# Editing a nanobody against a Kaistia ABC transporter ATP-binding protein

The target, an ABC transporter ATP-binding protein from Kaistia (possibly one domain of it): MGATASADRDSLPEVTSETGGRLSVVTRPSAEGFNPLDLMAASLSSCIVLSVQIAARGEGWLDQIDRVNVRVIPEKADEAPSRVARFVTTVTIDGPLDAAKKAQLIEAAETICTVSNTLRAGAEIEAG

The starting nanobody: QVQLVESGGGLVQPGGSLRLSCAASGSISGFFSTGWYRQAPGEQRESVASMGMLGTTYYADSVKGRFTISRDNAKNTVALQMNSLKPEDTAVYYCHALYLSPFGEKNYWGQGTQVTVSS

The site on the target comprises a helical stretch from Cys47 to Glu59, the loop residues Gly60 and Trp61, and further helical residues between Gln104 and Thr114. The binder meets it with all three of its recognition loops: Phe32 in CDR1, Met53, Leu54, Thr56 and Tyr58 in CDR2, and Pro102 and Phe103 alongside Leu100 in CDR3. Numbering is sequential along each chain and follows no antibody scheme.

All structures and binding effects here are computed predictions, not experimental findings. Edits are always to the binder, and each mutant is built on and compared with the baseline, the best design so far.

## Mutant 1

With phenylalanine 32 changed to alanine, the binder is predicted to underperform the baseline. The ring rests against the target's Ile54, Arg57 and Gly58, whereas alanine only grazes Gly58. The binder's Met53 also loses contact with target Ala108. A methyl group seems too small to cover this part of the helix, and Phe32 stays.

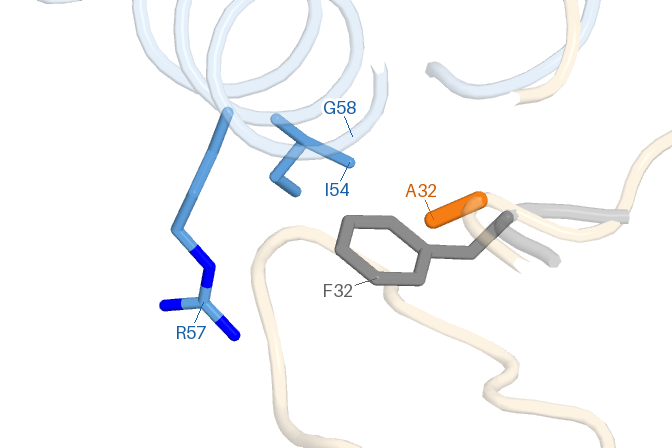
Phenylalanine 32 to alanine, with the old side chain in gray, the new one in orange, and target Ile54, Arg57 and Gly58 in blue. In every panel, a dashed line is a polar contact in that particular model; the text goes by what most predictions agree on, which may be fewer bonds.

## Mutant 2

Under the edit glycine 52 to aspartate, predicted binding is far worse. The glycine lies just within reach of target Gly58 and Glu59, and the mutant has no reliable modelled placement. Aspartate plausibly crowds this spot while bringing a negative charge near the glutamate. The edit is dropped.

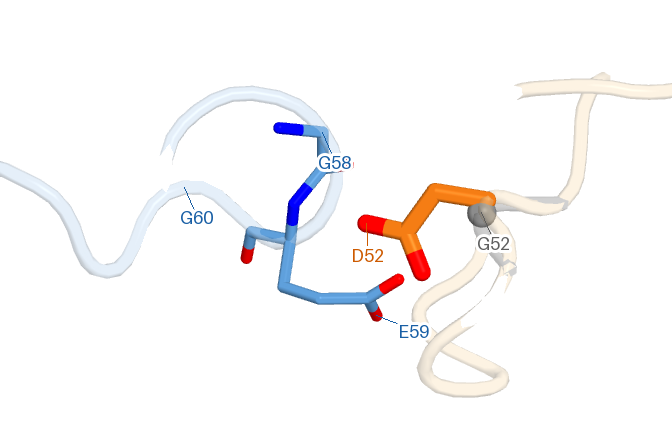
Glycine 52 to aspartate, laid onto the baseline pose beside target Gly58, Glu59 and Gly60.

## Mutant 3

Changing leucine 54 to glutamine and tyrosine 58 to arginine is predicted to weaken binding greatly. In the baseline, binder Leu54 packs against target Glu59, Trp61 and Gln104, and its backbone hydrogen-bonds to Glu59. Binder Tyr58 bonds to the target backbone from Gly58 to Gly60. The mutant cannot be placed with confidence, and this pair alone cannot show which edit is responsible. Neither is kept.

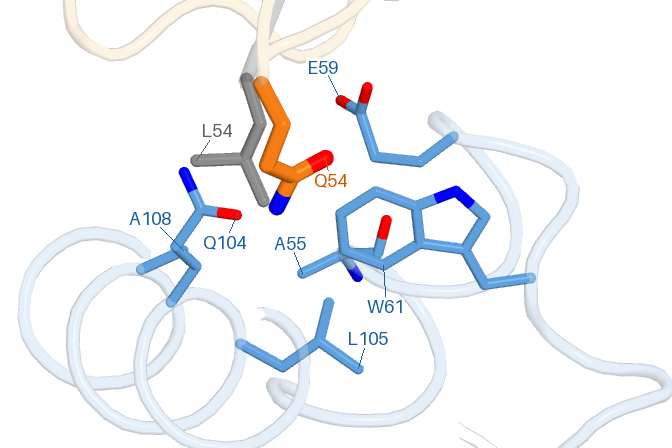
Leucine 54 to glutamine, laid onto the baseline pose near target Glu59, Trp61 and Gln104.

## Mutant 4

Versus the baseline, the mutant combining phenylalanine 32 to leucine, leucine 54 to isoleucine and glycine 55 to arginine is expected to be a much weaker binder. No dependable complex emerges. The edits remove a ring from target Ile54, move a side-chain branch beside target Trp61, and add bulk near target Glu59. Any of these could spoil the fit, and all are discarded.

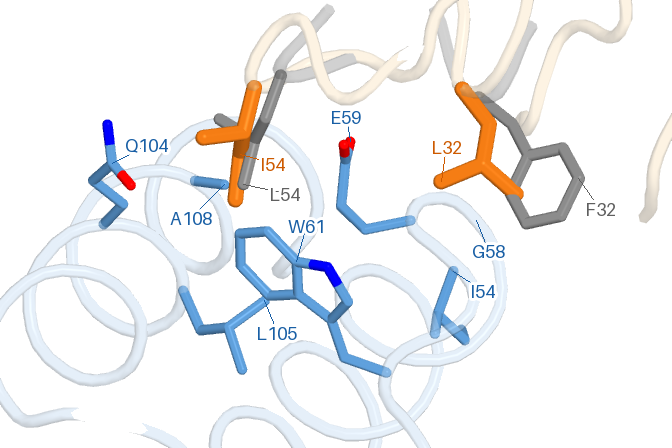
Leucine 54 to isoleucine and phenylalanine 32 to leucine, with target residues including Ile54, Glu59 and Trp61.

## Mutant 5

With leucine 100 changed to serine, computed binding comes out weaker than for the baseline. Leucine packs against target Ile54, while the small, polar serine only brushes that residue and Ile112. Lost hydrophobic contact is the likely cost, and the baseline stands.

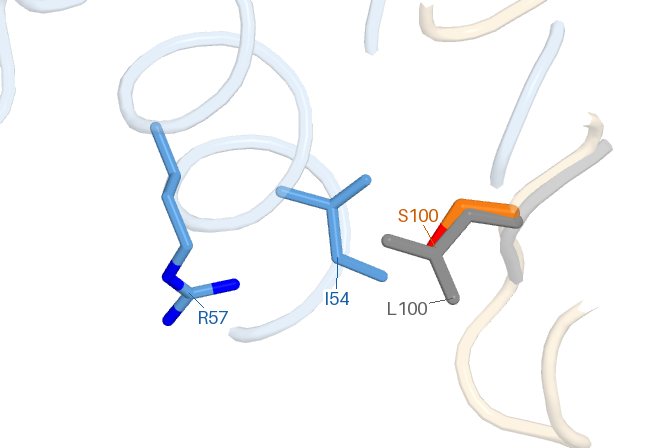
Leucine 100 to serine, with target Ile54 and Arg57.

## Mutant 6

The model estimates that tyrosine 58 to arginine, together with phenylalanine 103 to valine, boosts binding. Arginine keeps the hydrogen bond to the backbone of target Gly58 but gives up those to Glu59 and Gly60. Valine stays against target Thr114 and no longer reaches Met1. These reduced contacts do not explain the gain, and neither edit can take sole credit. Both enter the baseline.

Since binder Arg58 is acceptable here, the glutamine becomes the likelier cause of the loss in mutant 3.

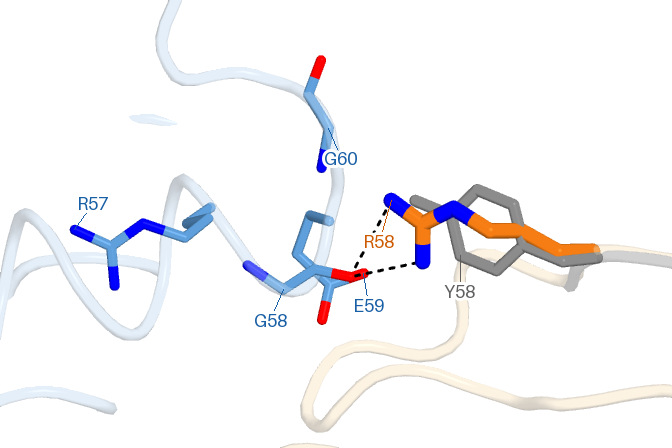
Tyrosine 58 to arginine, with target Arg57, Gly58, Glu59 and Gly60.

## Mutant 7

With phenylalanine 32 to tyrosine, leucine 98 to valine and leucine 100 to valine in place, the binder is predicted to outperform the baseline. Tyrosine preserves the ring's packing against target Ile54, Arg57 and Gly58 and adds a hydrogen bond to Arg57. Binder Val100 still meets target Ile54, and position 98 has no lasting contact before or after. The new bond may help, but its effect is not isolated. All three edits carry forward.

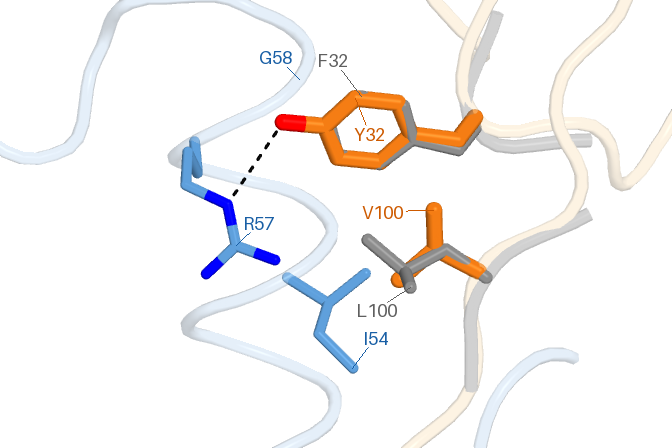
Phenylalanine 32 to tyrosine and leucine 100 to valine, with target Ile54, Arg57 and Gly58.

## Mutant 8

Under the edits leucine 54 to histidine, glycine 55 to serine and valine 100 to isoleucine, modelled binding is far worse. There is no trustworthy pose to inspect. Isoleucine resembles the leucine and valine already accepted at binder position 100, so suspicion falls on the two CDR2 edits near target Glu59. The baseline is unchanged.

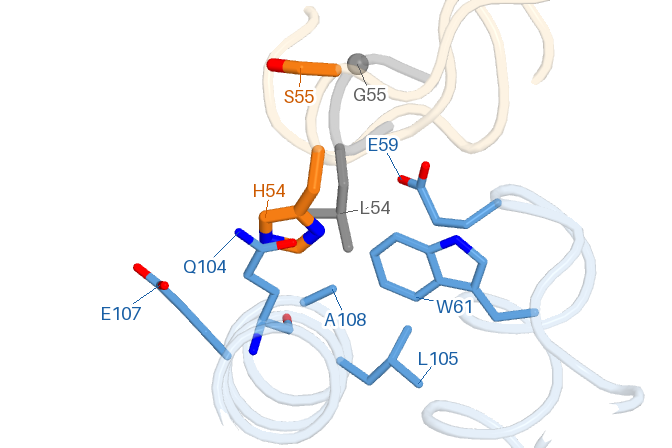
Leucine 54 to histidine and glycine 55 to serine, with target residues including Glu59, Trp61 and Gln104.

## Mutant 9

What glycine 52 to alanine does to predicted binding is strengthen it. Glycine hardly reaches target Gly58 and Glu59, but alanine packs against Glu59. Read alongside mutant 2, this suggests a small space that suits a methyl group but not a larger, negatively charged side chain. Ala52 joins the baseline.

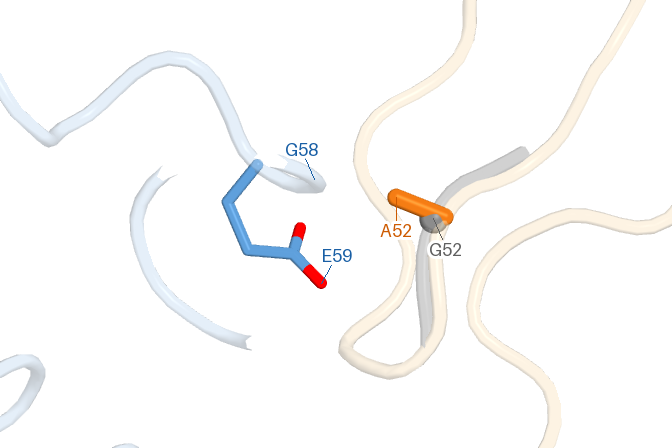
Glycine 52 to alanine, with target Gly58 and Glu59.

## Mutant 10

Versus the baseline, the mutant with glycine 30 to lysine and serine 101 to threonine is predicted to be about as good a binder. Position 30 has no steady contact in either form, and threonine, like serine, just skims target Ile54, Ile112 and Thr114. Binder Pro102 loses its baseline contact with target Ile112 at no evident cost. Neither edit is adopted.

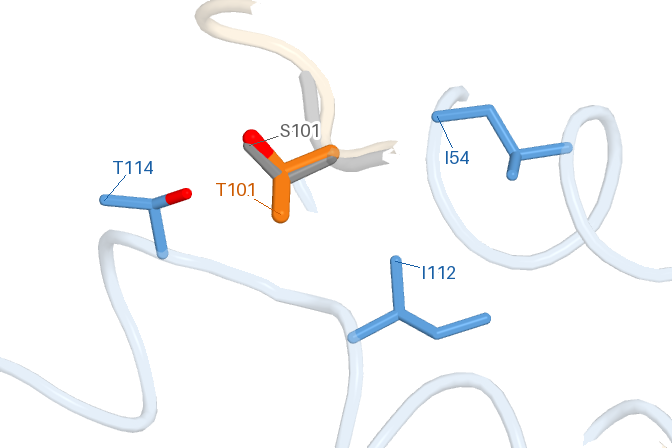
Serine 101 to threonine, with target Ile54, Ile112 and Thr114.

## Mutant 11

With glycine 30 to lysine alone, computed binding comes out about equal to the baseline. Lysine, like glycine, finds no stable partner on the target. Elsewhere, binder Tyr32 gains a hydrogen bond to the backbone of target Gly58, while binder Met53 loses its packing against target Ala108. These shifts may cancel or simply be minor. Gly30 stays.

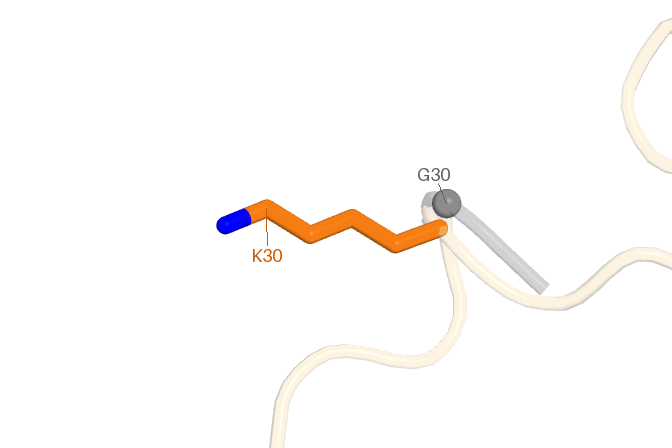
Glycine 30 to lysine, with no target residue close enough to draw.

## Mutant 12

The model estimates that tyrosine 99 to leucine leaves binding essentially unchanged. Tyrosine only grazes target Thr111 and leucine makes no persistent contact, so there is apparently little to lose. The baseline keeps Tyr99.

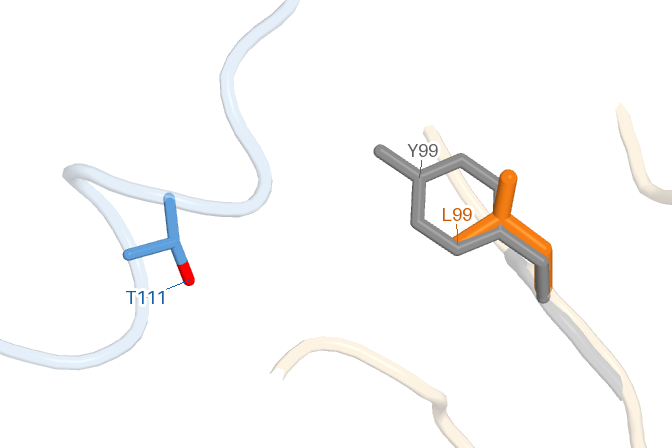
Tyrosine 99 to leucine, with target Thr111.

## Mutant 13

With alanine 52 to glycine, tyrosine 99 to lysine and proline 102 to arginine in place, the binder is predicted to fall far below the baseline. Proline sits against target Cys47, Leu50, Ile54 and Ile112, whereas neither the new arginine nor the lysine holds a contact. Binder Gly52 trades packing against target Glu59 for a backbone-to-backbone hydrogen bond with target Gly58.

The changes spread. Binder Val103 leaves target Thr114, binder Arg58 swaps its hydrogen bond for contact with target Gly60, and binder Glu105 gains a salt bridge to target Arg57. Uncovering the hydrophobic patch and undoing the favorable alanine may both contribute to the loss. None of the edits is kept.

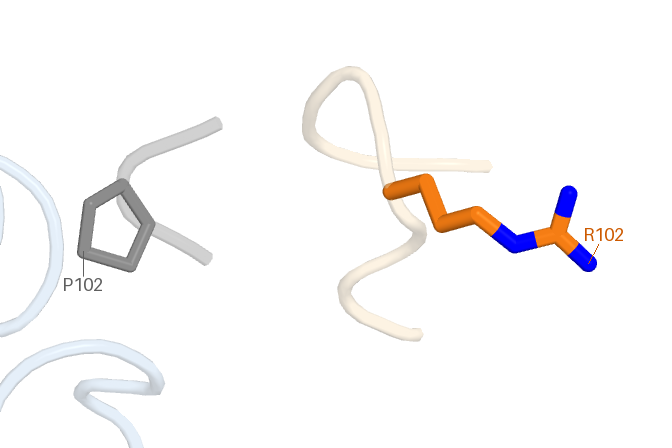
Proline 102 to arginine, with the old binder laid onto the new pose and no target residue near enough to draw.

## Mutant 14

Under the edits leucine 54 to histidine, threonine 56 to arginine and proline 102 to tryptophan, predicted binding is far worse. The baseline's Thr56 hydrogen-bonds to target Glu59 through both backbone and side chain, while the leucine and proline supply nonpolar packing. The mutant has no convincing pose, perhaps because larger side chains disturb these close fits. It is set aside.

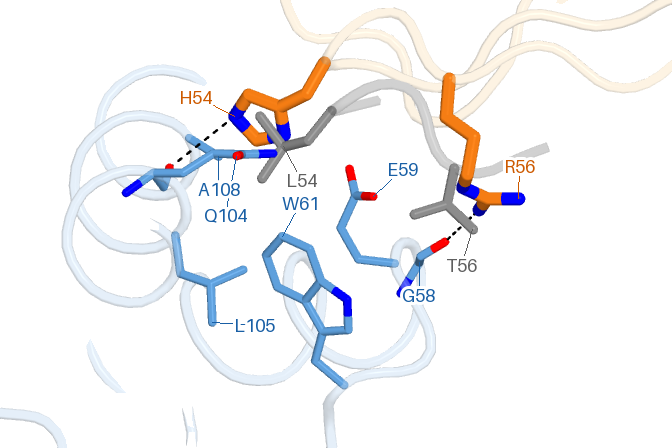
Leucine 54 to histidine and threonine 56 to arginine, with target residues including Glu59, Trp61 and Gln104.

## Mutant 15

Changing serine 101 to threonine on its own leaves predicted binding about as it is. Both residues touch target Ile54, Ile112 and Thr114 only lightly, so the extra methyl group seems to add little, in agreement with mutant 10. Ser101 remains.

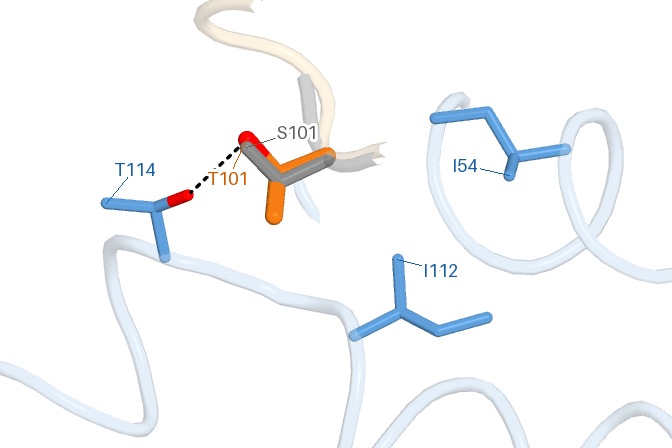
Serine 101 to threonine, beside target Ile54, Ile112 and Thr114.

## Mutant 16

Versus the baseline, the lysine 106 to arginine mutant is expected to bind about equally well. The edit preserves a positive charge, and neither side chain steadily engages the target, which probably explains the tie. Lys106 is retained.

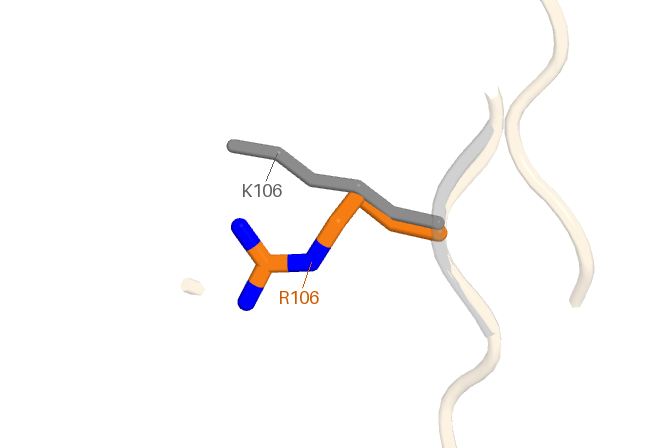
Lysine 106 to arginine, with no target residue within drawing range.

## Mutant 17

With leucine 54 to asparagine, glycine 55 to asparagine and tyrosine 99 to serine, modelled binding comes out much weaker than for the baseline. The complex is too uncertain to read new contacts from. Binder position 99 tolerates losing its ring in mutant 12, so the CDR2 edits are likelier causes: one puts a polar amide where leucine meets target Trp61, and the other removes glycine's backbone freedom. The edits are dropped.

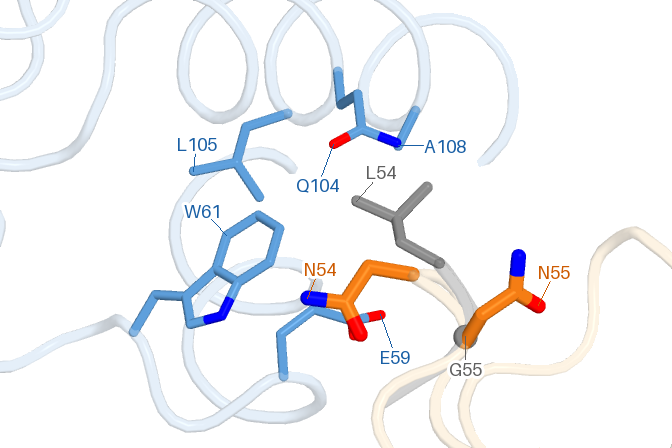
Leucine 54 to asparagine and glycine 55 to asparagine, laid onto the baseline pose near target Glu59, Trp61 and Gln104.

## The final design and what the target favors

The best design is mutant 9, predicted to bind far better than the start: QVQLVESGGGLVQPGGSLRLSCAASGSISGFYSTGWYRQAPGEQRESVASMAMLGTTRYADSVKGRFTISRDNAKNTVALQMNSLKPEDTAVYYCHAVYVSPVGEKNYWGQGTQVTVSS

It carries phenylalanine 32 to tyrosine, glycine 52 to alanine, tyrosine 58 to arginine, leucine 98 to valine, leucine 100 to valine and phenylalanine 103 to valine. Its interface is modelled with confidence.

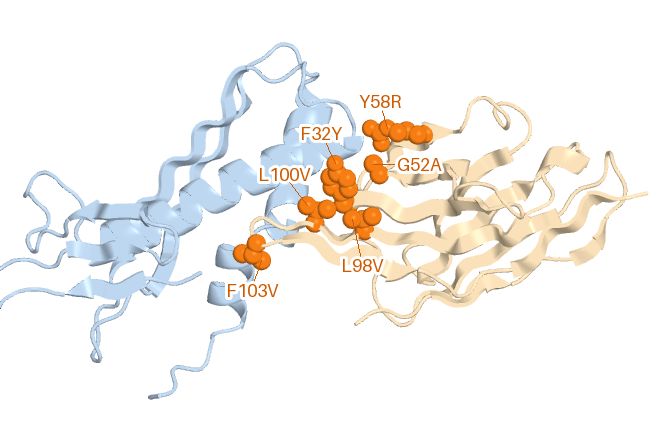
The whole final complex, with the target in pale blue, the binder in pale orange and side chains that differ from the start as orange spheres.

The predictions favor a CDR2 fitted closely around target Glu59. The backbones of binder Met53, Leu54 and Thr56 hydrogen-bond to it, as does the Thr56 side chain, and a small alanine at 52 packs against it. Alanine is the only gain traced to a single edit. The binder's nonpolar Met53 covers target Ala108 and Ile112, its Leu54 meets target Trp61 and Gln104, and its Arg58 bonds to the backbone of target Gly58.

Around target Ile54, they favor an aromatic ring at binder position 32, an aliphatic side chain at 100 and proline at 102, with binder Val103 nearby against target Thr114. The hydrogen bond from binder Tyr32 to target Arg57 is absent from the final model, so ring packing looks like the steadier contribution. Binder positions 30, 99, 101 and 106 accept the single edits tried, without benefit.

The predictions argue against alanine at binder position 32, aspartate at 52 and serine at 100. Every mutant replacing the binder's Leu54, Gly55, Thr56 or Pro102 also fares far worse. None of these four is edited alone, so their separate importance is uncertain, but the predictions favor keeping them.